Near the C-terminus of this target, a DUF1450 domain-containing protein from Bacillales, sits its only tryptophan. The broad indole ring belongs to a short helix, and the antibody Fv we start from gathers several loops around it.

Target sequence: MSLGLVVVEVCTRNSIATLPLEDLEDEFPEVAVMRTDCLTMCNMCRAVPYVMVGNKRVYAKTMDQCLELAKEAIAEEIKAFWEA

Starting design: VH: QVQLVQSGAEVKKPGSSVKVSCKASGGIVRRLPVSWVRQAPGQGLEWMGWIRSTIDLTNYAQKFQGRVIITADESSNTAYMELNSLKSEDTAVYYCAKLMLIGARGRGRTIRLAIDIWGQGTMVTVSS VL: DIVLTQTPLSLPVSLGDQASISCRSSQSLVDSNGDNYLHWYLQKPGQSPKLLIYKASNRYSGVPDRFSGSGSGTDFTLKISRVEAEDLGVYFCSQSYHKKTLTFGAGTKLELK

Backbone model:
């Protein structure tokens, strides 16, 4: 079981939730994907694909772009934790 | 399950270098935190360093800083440990090992590690 | 650096005996969440070490329940309720409280009388 240092939070109402985001846990053992009904981002929930990576909001026009930006944010967070 | 298979035994002269390979199966080396540990004959275990290659980060034990180089090659799915300026006291079995993240789940946690999977070991003998 | 002191260094047993191995740390290994970063390994003759117990008391996958770990802070114990032939070898404790300085105890050889 992978134990996450970096939490990726996914609004279940957002379009990005249709992707198999748990695959991020295989690619990044440091990650835990958490799905929730409300991330208190109601204005974004209907407008654009988005996730939270730690406390960082990650969003883009398309789900694929959002996922790639999420991976970049994940790598940045992981590096900070490993270096500390 | 991940398995780690190491290169064969080596006999080296003092002052030379050795490079031990560690090929992964059932896992991707780039995605695994990999550690190196050695064990001199009849002695305990001595940690040498680790690599987290996805973020291009290495960390070496102070004793080996400047003599050890730990790398990973994604195309061959293999990690390497190179130890330079060999001395007779470097005679040991060298292990590669996978690090498991063992911290509590949640935000803001410090990275905590334990070795869970070990390679079979590579005997390196340094003699004149 | 964190020094781990194991006792005894050699533990002669008969099959079926209970065995108890101690590991003492020069510094506390417990974090603010109450987790202890002390681990136990078994190295059977001619083999690489294998993980038995992580975070003081958690059995690794496939480890029989006759193995149990306990302790907190600086004092830790590994117990084997009924020693079997496959349990013989050298037991090491290890700490990973700091990710940049992993250390090991000197080992305890569990051997037949």
């Amino acid at each position: 079981m992978s134990l996450g240092l970096v939490v990726v939070e996914v609004c279940t109402r957002n379009s990005i939730a249709t992707l198999p985001l748990e695959d991020l846990e295989d690619e990044f053992p440091e990650v835990a994907v958490m799905r929730t009904d409300c991330l208190t981002m109601c204005n974004m929930c209907r407008a654009v694909p988005y996730v939270m990576v730690g406390n960082k909001r990650v969003y883009a026009k398309t789900m694929d772009q959002c996922l790639e930006l999420a991976k970049e944010a994940i790598a940045e967070e992981i590096k900070a934790f490993w270096e500390a | 399950q991940v398995q780690l298979v190491q290169s064969g035994a080596e006999v080296k002269k003092p002052g030379s270098s050795v490079k031990v390979s560690c090929k992964a199966s059932g896992g991707i080396v780039r995605r695994l935190p990999v550690s190196w540990v050695r064990q001199a004959p009849g002695q305990g275990l001595e940690w040498m360093g680790w690599i987290r290659s996805t973020i291009d980060l290495t960390n070496y034990a102070q004793k080996f800083q400047g003599r050890v180089i730990i790398t990973a090659d994604e195309s061959s799915n293999t990690a390497y440990m190179e130890l330079n300026s060999l001395k007779s006291e470097d005679t040991a079995v060298y292990y590669c090992a996978k690090l498991m993240l063992i911290g509590a789940r949640g935000r803001g946690r410090t990275i905590r590690l334990a070795i869970d999977i070990w390679g079979q070991g590579t005997m390196v003998t340094v003699s004149s | 650096d964190i020094v781990l002191t194991q006792t005894p260094l050699s533990l002669p047993v008969s099959l079926g005996d209970q065995a108890s191995i101690s590991c003492r740390s020069s510094q506390s290994l417990v974090d603010s969440n109450g987790d202890n970063y002390l681990h136990w390994y078994l190295q059977k003759p001619g083999q690489s070490p294998k993980l038995l117990i992580y975070k003081a008391s958690n059995r690794y996958s496939g480890v029989p329940d006759r193995f149990s770990g306990s302790g907190s802070g600086t004092d830790f114990t590994l117990k084997i309720s009924r020693v079997e032939a496959e349990d013989l070898g050298v037991y090491f404790c290890s700490q990973s409280y700091h990710k940049k300085t992993l250390t090991f105890g000197a080992g305890t050889k569990l051997e037949l009388k």

Every structure and effect here is computed, by comparing modelled interfaces, and none is measured. Residues are numbered sequentially along each chain, without an antibody numbering scheme.

The tryptophan is target Trp82. In the starting model it is surrounded by heavy-chain Pro33, Trp50, Arg52, Ile55, Leu57, Ile111 and Leu113, along with light-chain Lys99. Each variant is built on the running best and compared with it.

## Heavy-chain R107F

The R107F variant is predicted to leave the binder about as able to bind the target as before. Heavy-chain Arg107, in CDR-H3, only grazes target Gly54 and Asn55, and phenylalanine finds no lasting partner. An aromatic ring needs a surface to lie against, and this position seems to offer none. The starting design remains the running best.

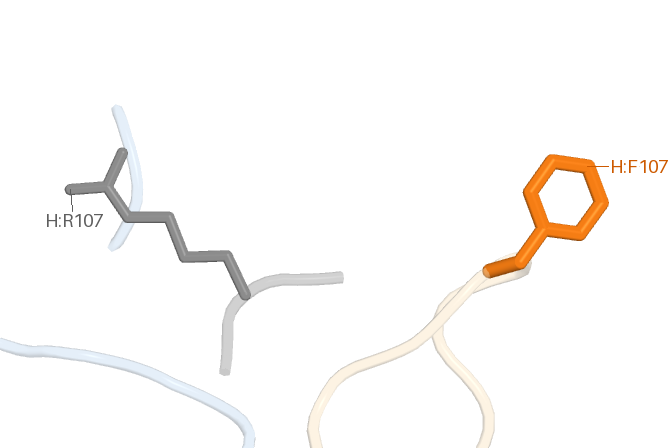
Heavy-chain R107F, with the old binder overlaid on the new pose, the old side chain gray and the new one orange; target residues, blue in these close-ups, are too distant to appear. Dashes in these pictures mark polar contacts in a single prediction; the text counts only contacts that most of the models share.

## Heavy-chain R52E

With R52E, predicted binding appears greatly diminished. Heavy-chain Arg52, in CDR-H2, does two jobs: its charged tip forms a salt bridge with target Glu30, and its long side chain lies against Trp82. With glutamate there, the complex cannot be modelled with confidence, so there are no new contacts to read. A likely explanation is that a shorter, negative side chain gives up both jobs and repels Glu30. Arginine stays.

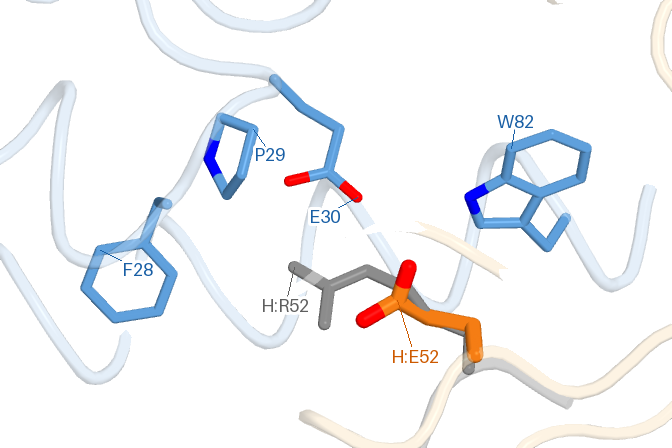
Heavy-chain R52E with target Phe28, Pro29, Glu30 and Trp82.

## Heavy-chain R107Y

The computed binding call for R107Y is essentially no change. Tyrosine offers a hydroxyl as well as a ring, yet it makes no consistent contact in place of arginine's faint brush with target Gly54 and Asn55. The hydroxyl apparently has no partner within reach, and the substitution is set aside.

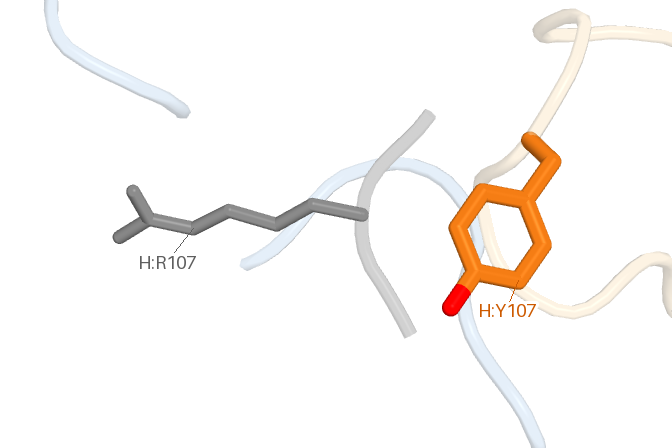
Heavy-chain R107Y, with the old binder overlaid on the new pose and no target residue near enough to draw.

## Heavy-chain L57F and G108S

The predicted effect of L57F together with G108S is detrimental. Heavy-chain Leu57, in CDR-H2, rests against target Trp82 and Glu83, while Gly108 in CDR-H3 has no regular contact. The double variant yields no reliable pose. Phenylalanine may be too bulky beside the helix, or serine may restrict a loop shape that glycine allows. We cannot separate the two, and neither is kept.

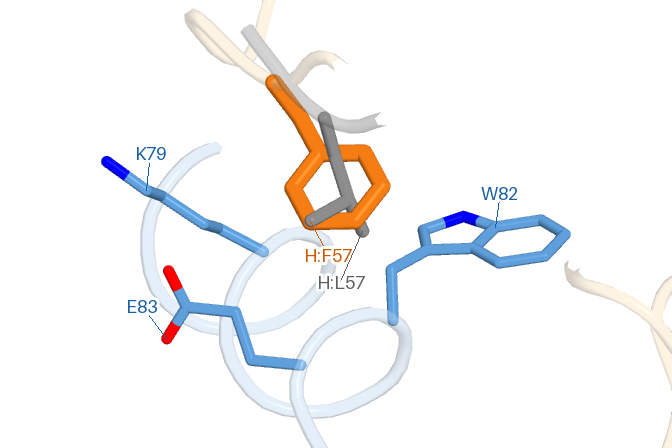
Heavy-chain L57F with target Lys79, Trp82 and Glu83.

## Heavy-chain R105Q

The R105Q variant is expected to bind about as well as the running best. Heavy-chain Arg105, in CDR-H3, skims target Gly4 and Ala32, and the uncharged glutamine skims Phe81 instead. Farther along the loop, heavy-chain Arg109 gains a salt bridge to target Glu77 and contacts with Ala80 and Phe81. These look useful but bring no net benefit, so the running best is unchanged.

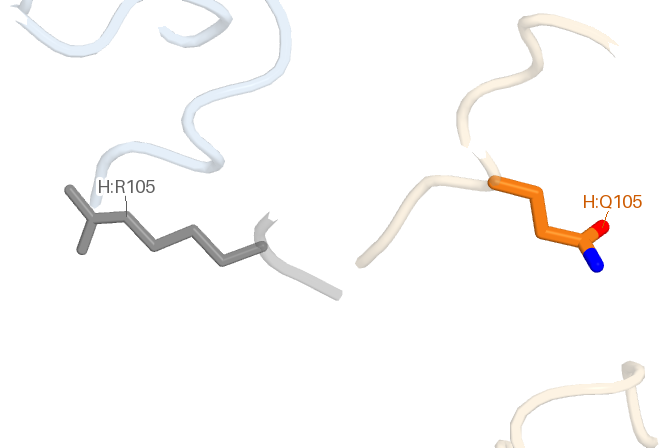
Heavy-chain R105Q, with the old binder overlaid on the new pose and no target residue close enough to show.

## Heavy-chain L57V

In the presence of L57V, modelled binding appears largely unaffected. Valine keeps leucine's contacts with target Trp82 and Glu83 and adds Lys79, while light-chain Lys99 picks up a hydrogen bond to the backbone of target Phe81. A smaller aliphatic side chain seems to cover this part of the helix adequately, though with no advantage. Leucine is retained.

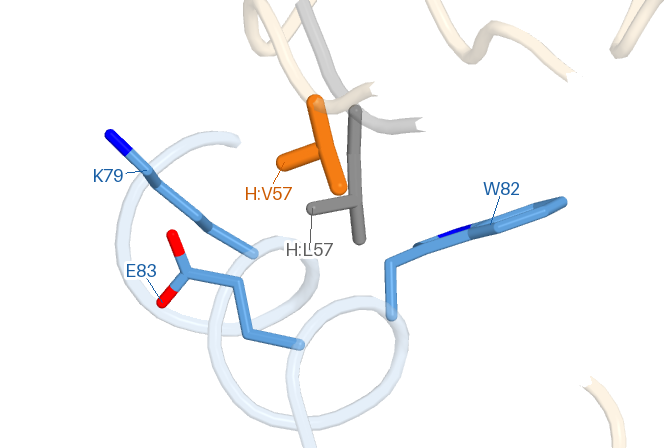
Heavy-chain L57V with target Lys79, Trp82 and Glu83.

## Heavy-chain G106H

For G106H, the predicted binding call is no real change. Heavy-chain Gly106, in CDR-H3, lies at the fringe of target Gly4 and Leu5. Histidine reaches farther, hydrogen bonding to the Gly4 backbone and leaning against Leu5. Heavy-chain Ala104 also meets Leu5, and Arg109 engages target Glu77 and Phe81.

The contacts do not explain why all this earns nothing, although gains at an exposed edge can be offset by the cost of ordering a flexible loop. Glycine stays.

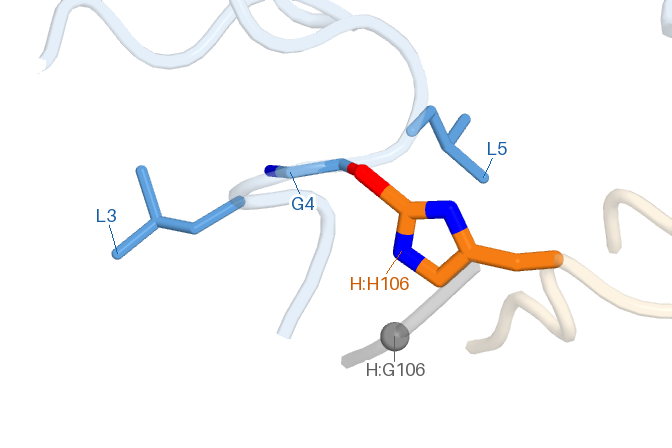
Heavy-chain G106H, with the old binder overlaid on the new pose, beside target Leu3, Gly4 and Leu5.

## Heavy-chain I55W

I55W has an unfavorable effect on predicted binding. Heavy-chain Ile55, in CDR-H2, sits against target Ile78, Lys79 and Trp82 on one face of the helix. Tryptophan keeps the first two and spreads to Phe28 and Ala75, but no longer meets Trp82. Light-chain Lys99 also loses its packing against Trp82, while light-chain Lys100 gains a hydrogen bond to the backbone of target Ala84.

The large ring may disturb how the helix seats among the loops, at a cost its wider reach does not repay. It is not carried forward.

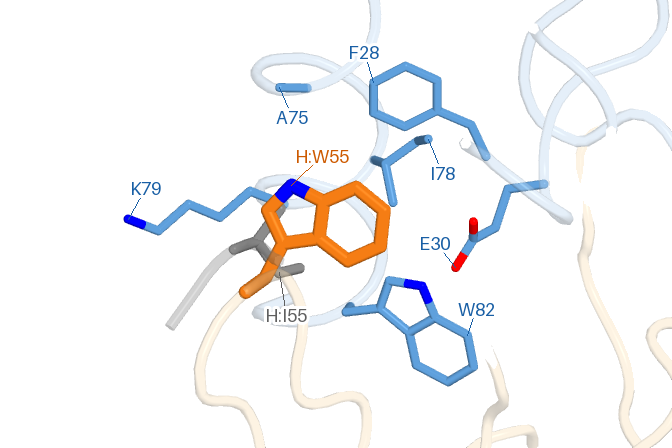
Heavy-chain I55W with target Phe28, Glu30, Ala75, Ile78, Lys79 and Trp82.

## Heavy-chain R107L

The R107L variant is predicted to be about as capable of binding as the running best. Leucine gives up the glancing contact with target Gly54 and Asn55 and establishes nothing in return. With two aromatics and an aliphatic all behaving like arginine, heavy-chain position 107 seems to lie outside the working interface. We still have the starting design.

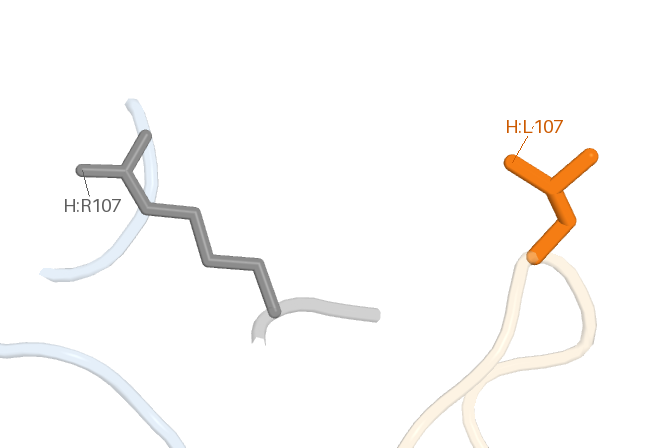
Heavy-chain R107L, with the old binder overlaid on the new pose and no target residue in drawing range.

## Heavy-chain I55V

With I55V, computed binding appears enhanced. Valine is isoleucine less one methyl group, and it holds on to target Ile78 and Lys79 while dropping the direct contact with Trp82. Heavy-chain Arg109 gains a salt bridge to target Glu77 and a contact with Phe81, but both also arose in neutral variants, so they are a doubtful explanation.

Size fits the series better. Valine and tryptophan both leave Trp82, yet valine is favored over isoleucine and tryptophan is disfavored, suggesting that the helix settles best against a compact side chain. I55V becomes the running best.

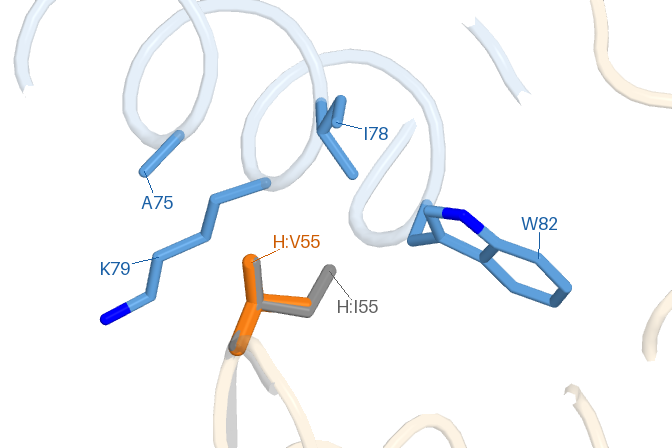
Heavy-chain I55V with target Ala75, Ile78, Lys79 and Trp82.

## Heavy-chain G108D and L113F

The predicted binding call for G108D with L113F is a gain. Both lie in CDR-H3. Aspartate, like the glycine before it, makes no stable contact with the target, and phenylalanine takes over leucine's place against target Trp82.

An aromatic ring could cover the indole more fully, or aspartate could influence the shape and charge of this arginine-rich loop. The contact partners are unchanged and do not tell us which matters. Both substitutions join the running best.

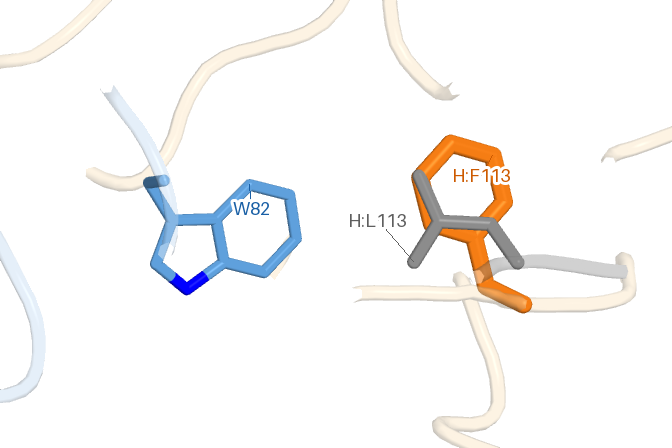
Heavy-chain L113F with target Trp82.

## Heavy-chain R52H and light-chain K99G

The modelled effect of combining R52H and K99G is strongly detrimental. Heavy-chain His52 still lies against target Trp82 and hydrogen bonds to both it and Glu30, but the salt bridge is gone. In CDR-L3, light-chain Lys99 had covered Trp82 and hydrogen bonded to the backbone of target Ala84, and glycine does neither.

The pair thus removes a charge pairing and part of the tryptophan's enclosure. Either or both could account for the loss, and the variant is dropped.

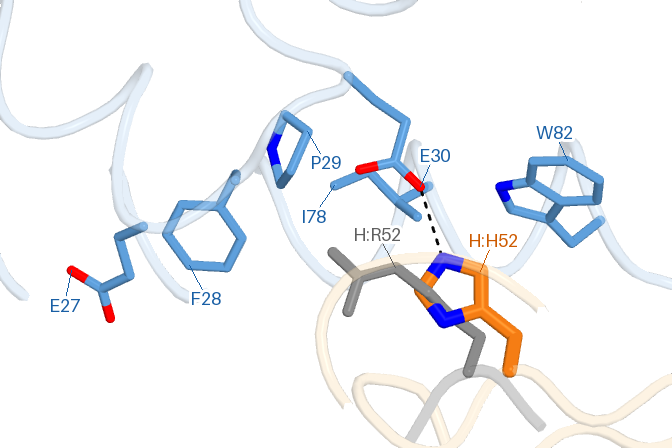
Heavy-chain R52H with target Glu27, Phe28, Pro29, Glu30, Ile78 and Trp82.

## Heavy-chain P33R

The P33R variant is expected to leave the binder far less able to bind. Heavy-chain Pro33, in CDR-H1, presents a small nonpolar ring to target Trp82. Arginine manages only a slight touch on target Pro29, and the whole pose shifts.

Heavy-chain Arg52 comes off Trp82, Thr54 leaves target Phe28, and Val55 trades Lys79 for Phe28. New contacts from heavy-chain Ile111 to target Glu30 and from light-chain Lys99 to Phe81 do not compensate. The pocket probably has no room here for a long, charged side chain, so proline stays.

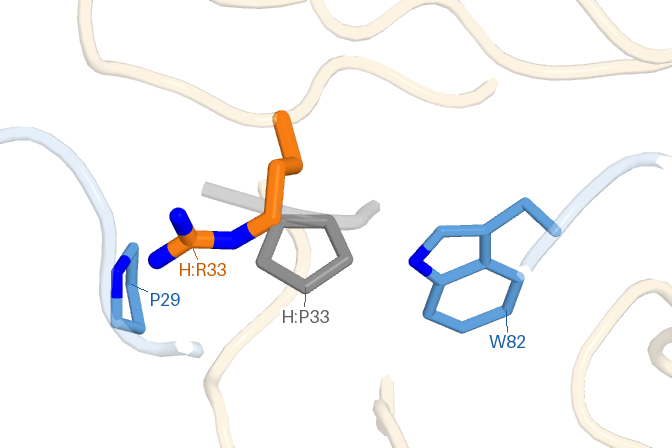
Heavy-chain P33R with target Pro29 and Trp82.

## Light-chain K99H

In the presence of K99H, predicted binding appears improved. Histidine preserves lysine's packing against target Trp82, but its hydrogen bond goes to the backbone of Trp82 itself instead of Ala84. Meanwhile, heavy-chain Arg109 moves from target Phe81 to Leu5.

A compact ring that both covers the tryptophan and holds its backbone may be a better anchor than a flexible lysine reaching for the chain's last residue. K99H enters the running best.

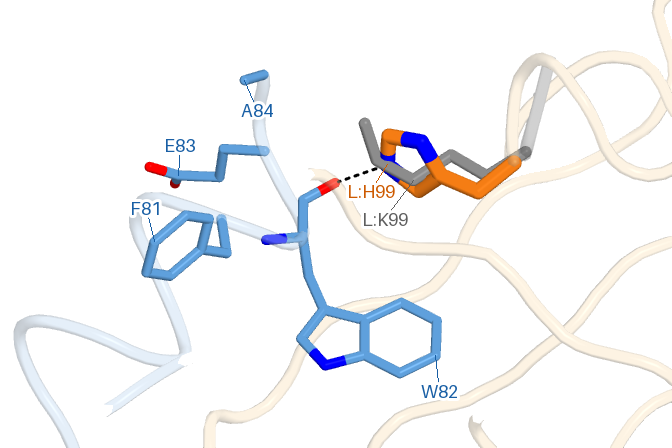
Light-chain K99H with target Phe81, Trp82, Glu83 and Ala84.

## Light-chain H98N

The computed call for H98N is little or no change in binding. Although it is next door to light-chain His99, position 98 has no persistent target contact as either histidine or asparagine, which probably explains its tolerance. Heavy-chain Arg109 regains target Phe81 without evident benefit. The substitution is not adopted.

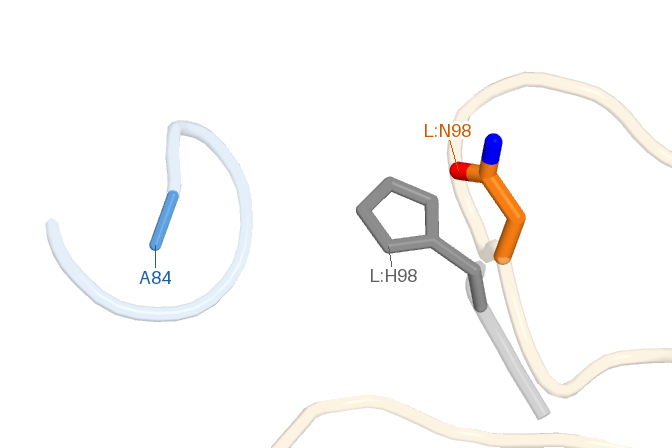
Light-chain H98N with target Ala84.

## Heavy-chain I111L and light-chain H99K

Together, I111L and H99K are predicted to be detrimental to binding. In CDR-H3, heavy-chain Leu111 meets the same hydrophobic trio as isoleucine did: target Leu5, Phe81 and Trp82. Light-chain Lys99 stays against Trp82 but returns its hydrogen bond to the Ala84 backbone, and heavy-chain Leu99 gains a contact with Trp82.

Since H99K undoes a favorable substitution, it could explain the loss alone, leaving the effect of I111L unknown. The running best keeps heavy-chain Ile111 and light-chain His99.

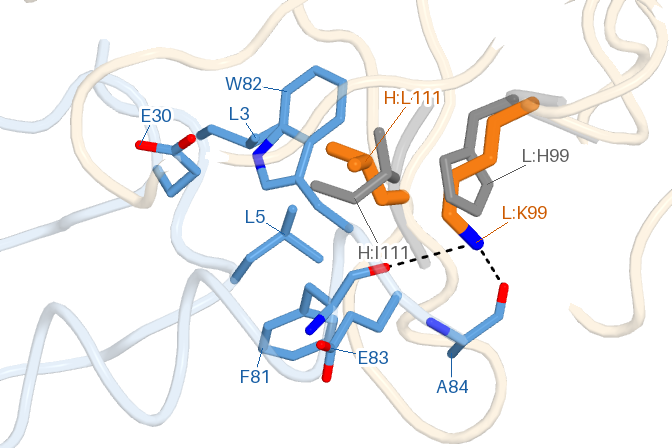
Heavy-chain I111L and light-chain H99K with target Leu3, Leu5, Glu30, Phe81, Trp82, Glu83 and Ala84.

## Heavy-chain F113L

The F113L variant is predicted to bind about as well as the running best. Leucine lies against target Trp82 just as phenylalanine does, and heavy-chain Arg109 again picks up target Phe81.

This reversal suggests that the aromatic ring is dispensable. The earlier paired gain may owe more to G108D, although light-chain His99 has since changed the setting and Asp108 is never tested alone. Phenylalanine is kept.

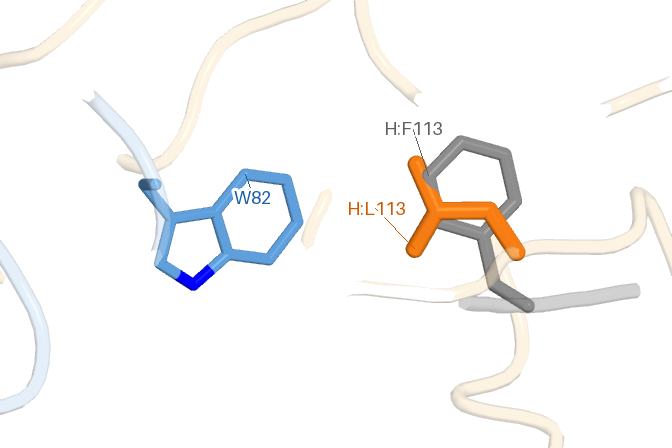
Heavy-chain F113L with target Trp82.

## What the target wants

The best design overall carries heavy-chain I55V, G108D and L113F with light-chain K99H. It is predicted to bind far better than the starting design, and its modelled interface is moderately confident.

Final design: VH: QVQLVQSGAEVKKPGSSVKVSCKASGGIVRRLPVSWVRQAPGQGLEWMGWIRSTVDLTNYAQKFQGRVIITADESSNTAYMELNSLKSEDTAVYYCAKLMLIGARGRDRTIRFAIDIWGQGTMVTVSS VL: DIVLTQTPLSLPVSLGDQASISCRSSQSLVDSNGDNYLHWYLQKPGQSPKLLIYKASNRYSGVPDRFSGSGSGTDFTLKISRVEAEDLGVYFCSQSYHHKTLTFGAGTKLELK

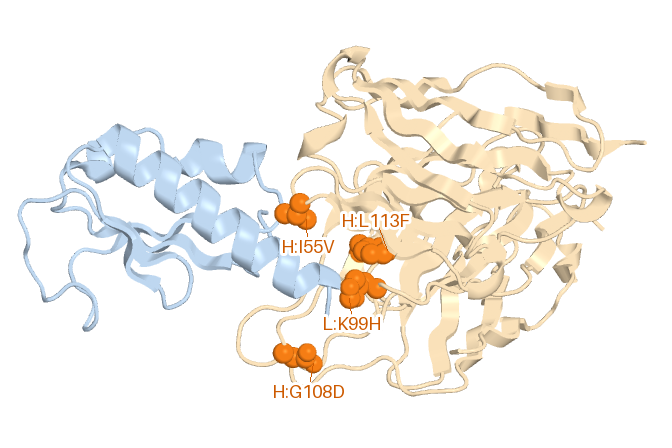
The whole final complex, with the target pale blue, the binder pale orange and side chains that differ from the start as orange spheres.

The predictions favor a close-fitting enclosure for target Trp82, built from heavy-chain Pro33, Trp50, Arg52, Leu57, Leu101, Ile111 and Phe113 and light-chain His99. Heavy-chain position 52 does best as arginine, which also pairs with target Glu30. Light-chain position 99 does best as histidine, combining packing with a backbone hydrogen bond.

Along the helix, the models prefer a compact valine at heavy-chain position 55, facing target Ala75, Ile78 and Lys79. They accept leucine or valine at heavy-chain 57, and leucine or phenylalanine at 113. Heavy-chain Ile111 supplies a hydrophobic link among target Leu5, Phe81 and Trp82, and Asp108 is worth keeping even though its role is unresolved.

The predictions argue against arginine at heavy-chain 33, an acid at 52 and a bulky ring at 55, and against combining the loss of the Glu30 salt bridge with glycine at light-chain 99. The substitutions tried at heavy-chain 105 to 107 and light-chain 98 change little, even when they add contacts. What this target appears to reward most is the fit around its tryptophan and the helix that carries it.